Mutants of a nanobody against a BON domain-containing protein

The target is a BON domain-containing protein from a Spirochaetaceae bacterium.

Target sequence: MARTDYEKMSEQVQKRINEEPGIADPSRISVRTEKAGGLLNRRRVIILEGSISNEAEGERAAEVAQAVLGGSDAVEIENRLVVPLI

Starting nanobody, numbered sequentially rather than by an antibody scheme: QVQLQESGGGLVQPGGSLRLSCAASGSISGADDVGWYRQAPGKQREPVAISDSDGNTDYAEPVKGRFTISRDNAQNKVYLQMNSLKPEDTAVYYCWLDDYDTLYDSWGQGTQVTVSS

Folding the sequences together gives this model.
């Protein structure tokens, strides 16, 4: 299916995270969109939440999200991924 | 994708009033923000009045107290009441909406407002 204006950013990012070989269990990663800033200067924020196996996976997930978004300055990525305590 | 069409622009004398309307081709109740931007010749497009889905509003400082935004989610319309118009308000006014879930916001084609003696 061709990409359209209706496809959500969170879904596009989640799809690429799910396909990323460097992430062991992408099902533990949640991607959602928030808005930040005031009404006159609102920004898009992609939130990465959940559990990862190591810090490198968190960096990789953020890199994947950045690549989907084309490096746009209008979209921020907030990385809230954690490596759980044993 | 929602299509937006503005109406109500025109030529008006300083101190006059205009009411801009924006008709959406689909529901605006899912949009997080709706509003109006303007662009004067040689200047960057700037926000004028924005309303969020909770009914909060904000206005650019030069128009506060003179302009009022409203939205009618049932009819998929957005309005801008412009009072006490000044020559500095001369611009193309664009209806705009964004739900912040996609890469793209939606823009109308614009309506010219000219405030001149």
């Amino acid at each position: 299916m061709a990409r359209t204006d209706y496809e959500k950013m969170s879904e596009q990012v989640q799809k690429r995270i799910n396909e990323e070989p460097g992430i062991a269990d992408p099902s533990r990663i949640s991607v959602r969109t928030e808005k930040a800033g005031g009404l006159l200067n609102r920004r898009r924020v992609i939130i990465l939440e959940g559990s990862i196996s190591n810090e490198a996976e968190g960096e990789r997930a953020a890199e994947v999200a950045q690549a989907v978004l084309g490096g746009s300055d209008a979209v921020e990525i907030e990385n809230r991924l954690v490596v759980p305590l044993i | 994708q929602v299509q937006l069409q503005e109406s109500g622009g025109g030529l008006v004398q300083p101190g006059g009033s205009l009411r801009l309307s924006c008709a959406a081709s689909g529901s605006i109740s899912g949009a997080d923000d709706v509003g109006w931007y303007r662009q004067a010749p040689g200047k960057q497009r700037e926000p004028v009045a924005i309303s969020d889905s909770d009914g909060n509003t904000d206005y650019a400082e030069p128009v506060k107290g003179r302009f009022t935004i409203s939205r009618d989610n049932a009819q998929n319309k957005v309005y801008l009441q412009m009072n006490s118009l000044k020559p500095e308000d001369t611009a193309v006014y664009y209806c705009w909406l964004d739900d912040y879930d996609t890469l793209y916001d939606s823009w109308g084609q614009g309506t010219q407002v000219t405030v001149s003696s």

All structures and binding effects described here are computed, not measured.

(1) The binder changes D33G and T102M are together predicted to be harmful. In the starting design, D33 in CDR1 forms salt bridges with target K35 and R42, and T102 in CDR3 makes a backbone hydrogen bond to target R44. The mutant has no reliable pose. Removing an acid beside two basic residues is a plausible cause, though neither change is isolated.

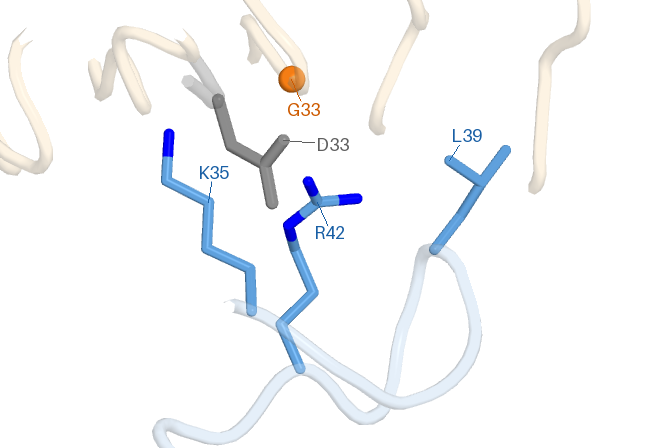
Binder change D33G, with the old side chain gray, the new residue orange and target K35, L39 and R42 blue. Throughout, dashed lines are the polar contacts of just the one model drawn; some don't hold up in repeat predictions, and the text doesn't count them.

(2) D98W with T102E, both in CDR3, gives a predicted gain, and this mutant becomes the running best. Binder D98 has a salt bridge to target R44, whereas tryptophan lies against target K35, R42, R43 and R44. Its broad ring probably suits the long, positively charged side chains there. Binder E102 keeps the backbone bond to R44, while binder Y100 trades packing on R44 for target T33 and E34.

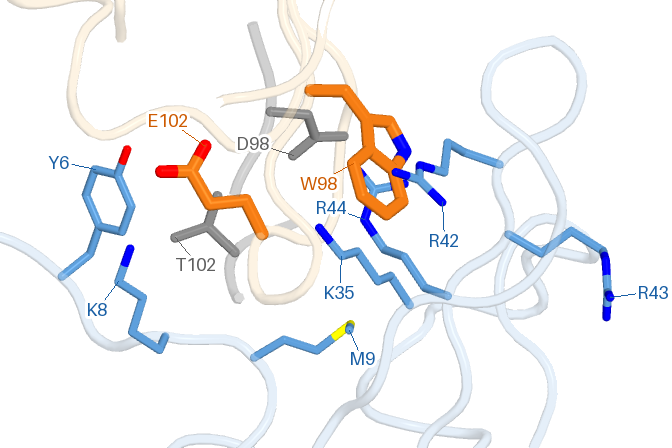
Binder changes D98W and T102E among target K8, K35, R42, R43 and R44.

(3) Reverting W98D alone brings a predicted loss. Aspartate recovers the salt bridge to target R44 but gives up the ring's packing, and binder D99 and D105 lose their bonds to that arginine. Charge pairing at position 98 thus appears less valuable than covering the basic patch, and W98 stays.

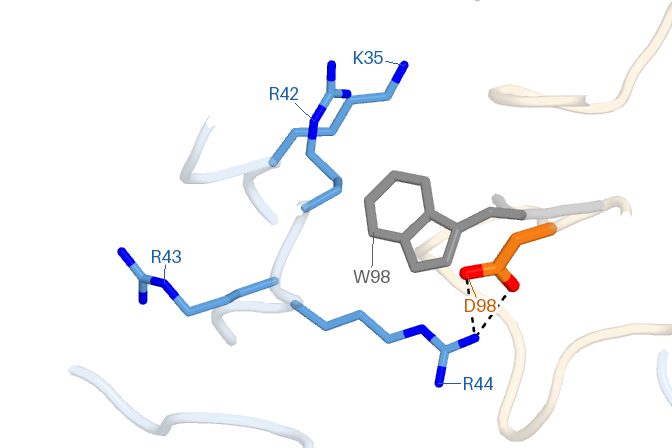
Binder change W98D beside target K35, R42, R43 and R44.

(4) The CDR2 pair I50V and N56H is predicted to be helpful, and both changes are carried forward. Valine rests against target L39 and L40 as isoleucine does, and binder residue 56 only grazes L39 before and after. These unchanged contacts do not explain the gain or show which change supplies it.

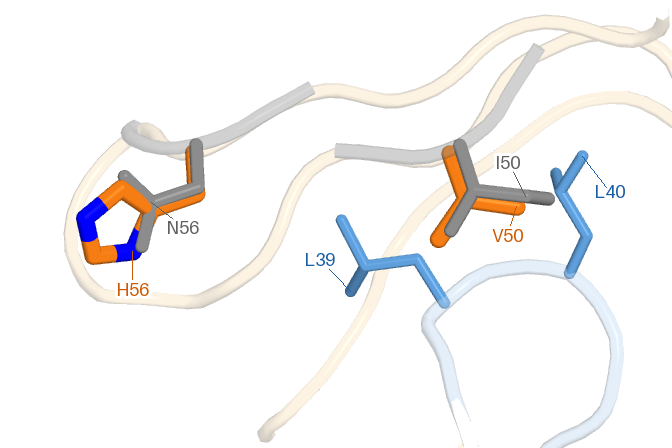
Binder changes I50V and N56H near target L39 and L40.

(5) Combining D101S and D105V in CDR3 produces a large predicted loss. In the running best, D101 hydrogen-bonds to target M9, S10 and T33, and D105 forms a salt bridge with target R44. Both carboxylates disappear, and the mutant cannot be placed confidently on the target. Either removal could be responsible.

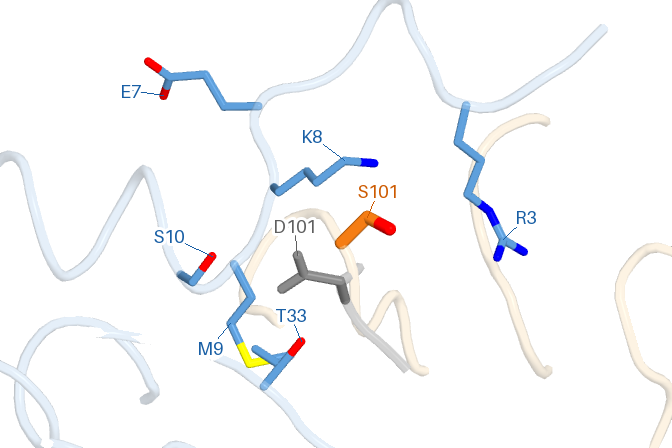
Binder change D101S with target K8, M9, S10 and T33.

(6) S27K and D99F are predicted to be harmless but bring no advantage, so the running best is unchanged. Binder residue 27 in CDR1 has no persistent target contact in either form. Binder residue 99 bonds to target R44 through its backbone, which phenylalanine also does, probably explaining the tolerance.

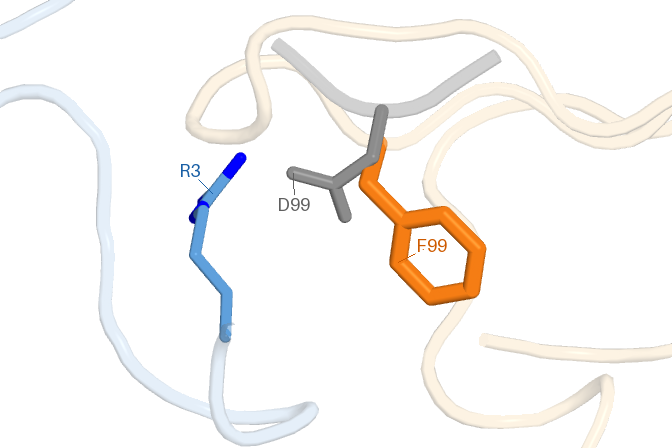
Binder change D99F near target R3.

(7) Two reversions, V50I and E102T, are predicted to be very harmful. Binder residue 50 still meets target L39 and L40, but residue 102 exchanges its backbone bond to target R44 for packing against target Y6. The binder shifts, picking up contacts with target R3 while its Y100 leaves target T33 and E34. Glutamate may help hold CDR3 in place, although the pairing prevents firm attribution.

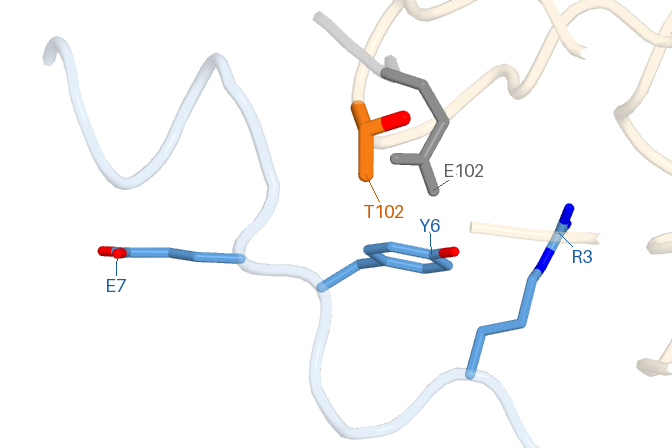
Binder change E102T with target R3, Y6 and E7.

(8) A large predicted loss follows from W98D with E102T. The tryptophan's broad packing gives way to a salt bridge with target R44, and binder D99 loses its backbone bond there. Binder T102 keeps its own bond to R44 and again touches target Y6. The loss exceeds that of W98D in mutant 3, hinting that E102 contributes, though the CDR2 backgrounds differ.

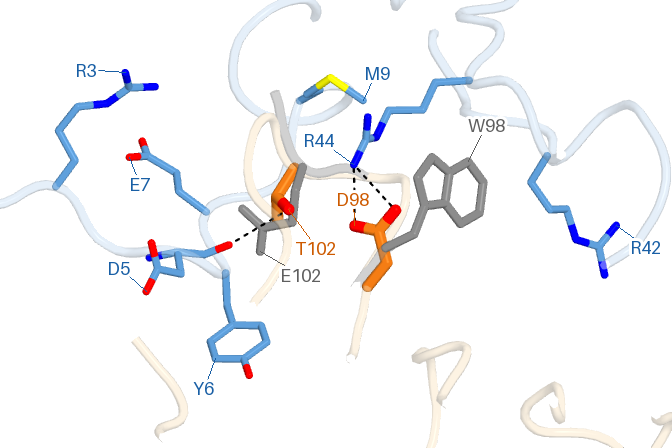
Binder changes E102T and W98D with target Y6, M9, R42 and R44.

(9) D99Q and Y104K, both in CDR3, are predicted to be strongly harmful. Beforehand, binder D99 makes a backbone bond to target R44, which Y104 only brushes; afterwards no dependable pose emerges. Since position 99 accepts phenylalanine in mutant 6, suspicion falls on placing a lysine near that arginine, but this remains an inference.

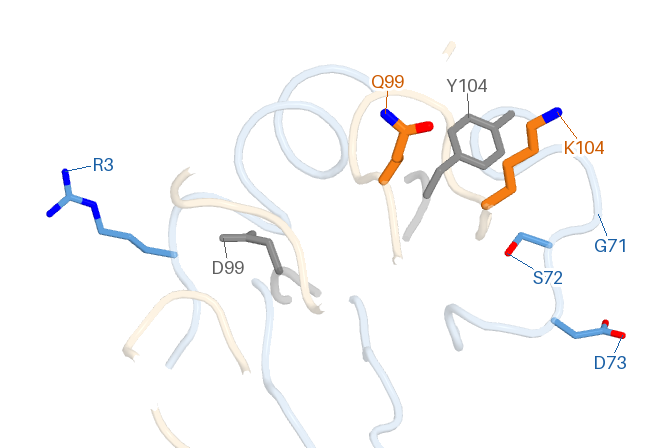
Binder changes Y104K and D99Q with target R3, G71, S72 and D73.

(10) Pairing W98D with Y104V leads to a large predicted loss. The binder gives up the ring that covers target K35 and R42 to R44, along with a tyrosine at the edge of R44, and its placement becomes uncertain. W98D is already unfavorable alone. Y104 might additionally support the shape of CDR3, a role its slight target contact would not reveal.

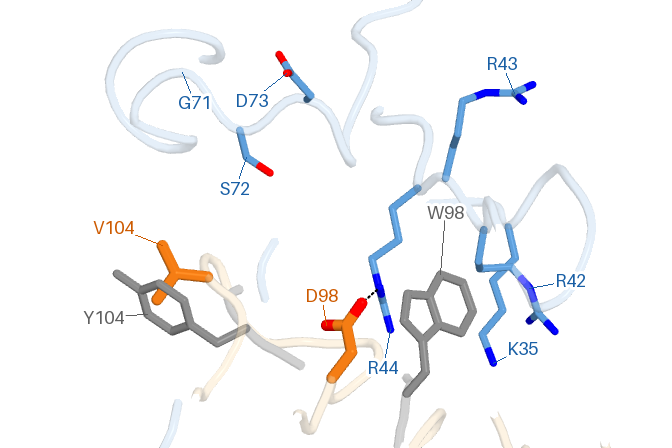
Binder changes W98D and Y104V with target K35, R42, R43, R44 and S72.

(11) The changes W98Y and L103M are predicted to do considerable harm. Tyrosine retains packing only with target R44. Binder L103 lies against the helical target residues M9 and L69, whereas methionine meets target M9, T33, R44 and V75 in a shifted pose. The smaller ring may cover too little, or the flexible methionine may seat CDR3 differently.

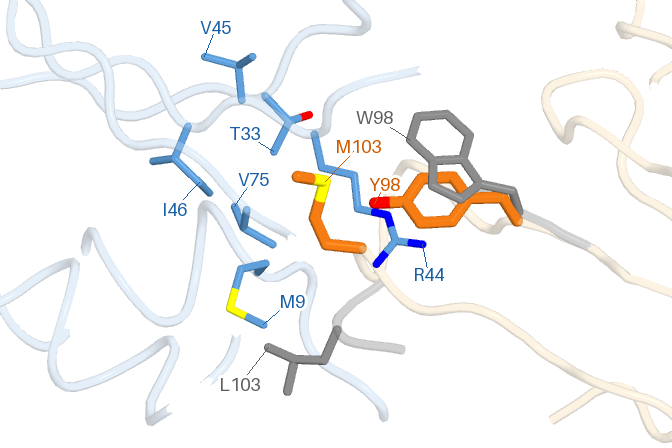
Binder changes L103M and W98Y near target M9, T33, R44 and V75, with the old binder laid onto the new pose.

(12) Y59T with D101I gives a large predicted loss. Binder residue 59 in CDR2 remains at the fringe of target L40. Isoleucine at 101, however, loses the hydrogen bonds to target M9, S10 and T33 and scarcely reaches K8 and M9. The pose moves, drawing binder W98 off target K35 and R42. A nonpolar side chain in this polar site is the likelier cause.

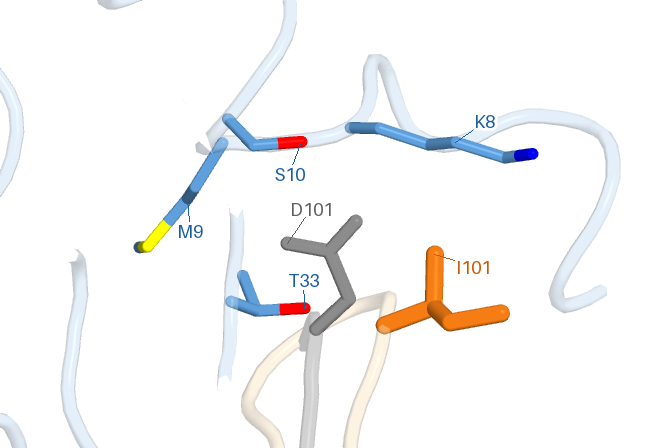
Binder change D101I beside target K8, M9, S10 and T33.

(13) In CDR2, D52I and T57P are predicted to be severely harmful. Binder D52 sits against target L39 in the running best, with T57 just in reach of it, but the mutant has no trustworthy pose. These modest contacts do not account for the result. Proline could distort the backbone, or the aspartate could be needed to organize the loop.

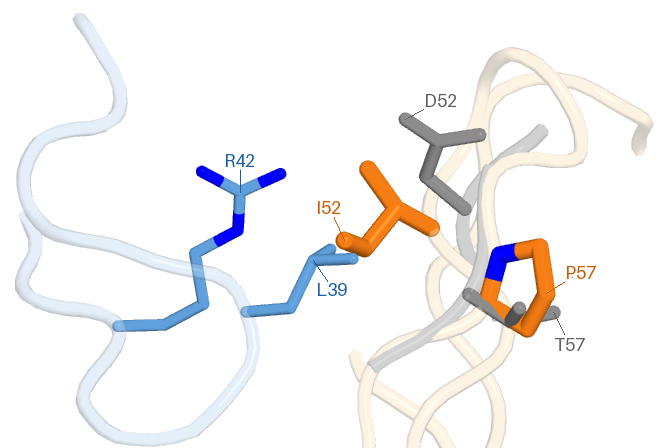
Binder changes D52I and T57P near target L39 and R42, with the mutant laid onto the earlier design's pose.

(14) D99E alone yields a predicted gain and joins the running best. The backbone bond to target R44 persists, and glutamate adds a salt bridge to target K8. Its extra methylene probably lets the same negative charge reach a lysine that aspartate does not engage.

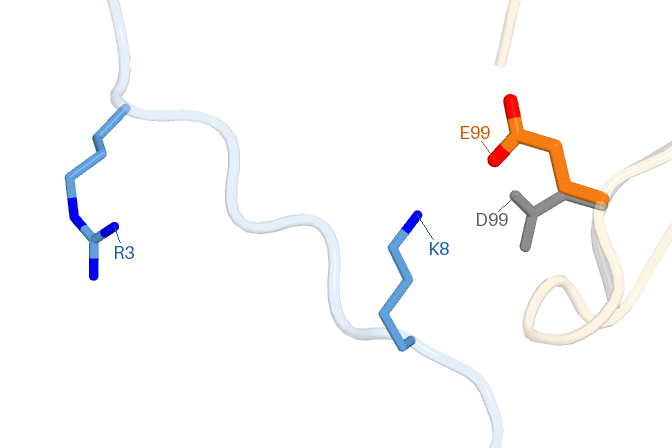
Binder change D99E with target R3 and K8.

(15) On its own, D101S is predicted to be very harmful. Serine preserves the backbone-to-backbone bond with target M9 but loses the hydrogen bonds to target S10 and T33 and the surrounding packing. The salt bridge from binder D32 to target K35 also goes. A short hydroxyl side chain seems unable to replace the carboxylate, which could be enough to explain mutant 5.

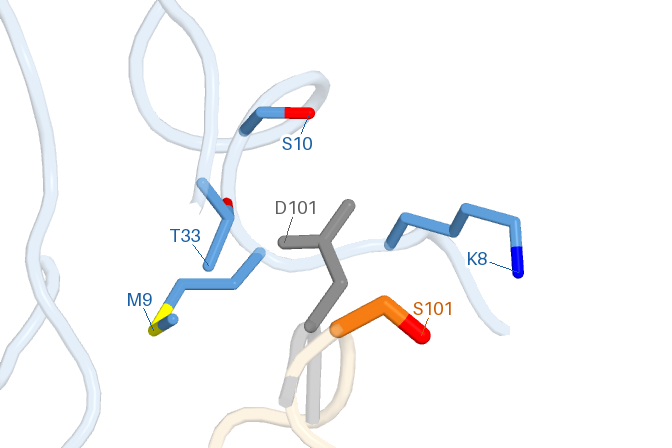
Binder change D101S beside target K8, M9, S10 and T33.

(16) H56N together with D101N results in a predicted loss. Binder residue 56 still only skims target L39. Asparagine at 101 keeps the hydrogen bonds to target M9, S10 and T33, although packing on S10 and the bridge from binder D32 to target K35 are lost. The retained bonds may explain why the loss is milder than with serine. The remaining cost could reflect the missing charge or the reversion at 56.

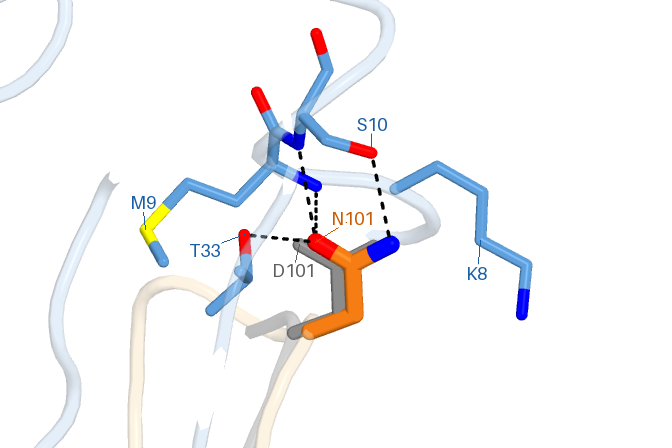
Binder change D101N with target K8, M9, S10 and T33.

(17) Y59F is predicted to be harmless, with no gain, and is not carried forward. Either ring makes only glancing contact with target L40, so the binder's hydroxyl here appears dispensable.

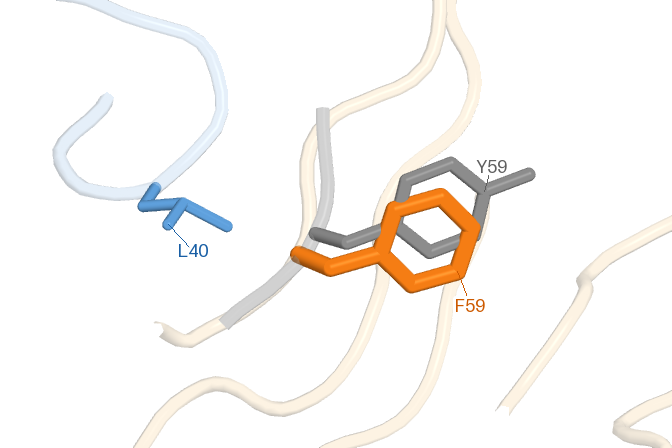
Binder change Y59F near target L40.

(18) D101L causes a large predicted loss. Leucine packs only against target K8, and all of this residue's hydrogen bonds to target M9, S10 and T33 vanish. Because leucine branches like aspartate but is nonpolar, the site appears to need polar atoms as well as a suitable shape.

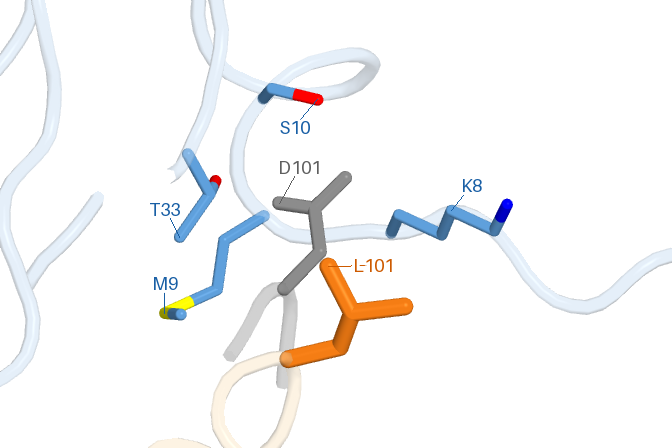
Binder change D101L beside target K8, M9, S10 and T33.

The best design overall is mutant 14, which carries I50V, N56H, D98W, D99E and T102E. Its predicted binding is far better than that of the starting nanobody, and its modelled interface is moderately confident.

Final sequence: QVQLQESGGGLVQPGGSLRLSCAASGSISGADDVGWYRQAPGKQREPVAVSDSDGHTDYAEPVKGRFTISRDNAQNKVYLQMNSLKPEDTAVYYCWLWEYDELYDSWGQGTQVTVSS

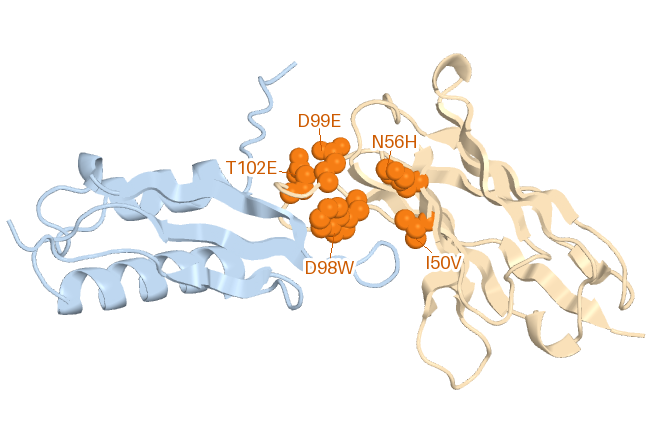
The final complex, with the target pale blue, the binder pale orange and side chains that differ from the start as orange spheres.

Against this target, the predictions favor an acidic CDR3 with a large aromatic anchor. Binder W98 covers target K35 and R42 to R44 and outperforms aspartate, despite that residue's complementary charge. Binder D101 supplies hydrogen bonds to target M9, S10 and T33, and no mutant replacing it does as well. Glutamates at binder positions 99 and 102 reach target K8 while their backbones bond to target R44, with the clearer evidence for E99. Binder D32, D33 and D105 pair with target K35, R42 and R44, respectively.

The favored design also keeps its packing contacts: binder Y100 on the target strand from T33 to K35, binder L103 on target M9 and L69, and binder P47, V50, D52 and D58 around the target loop at L39 and L40. Lysine at binder position 27 and phenylalanine at 59 are tolerated. The predictions argue against short or nonpolar replacements at 101 and against giving up the tryptophan at 98. Less certainly, because the changes come in pairs, they disfavor stripping the acids at 33, 52, 102 or 105, replacing L103 or Y104, and putting proline at 57.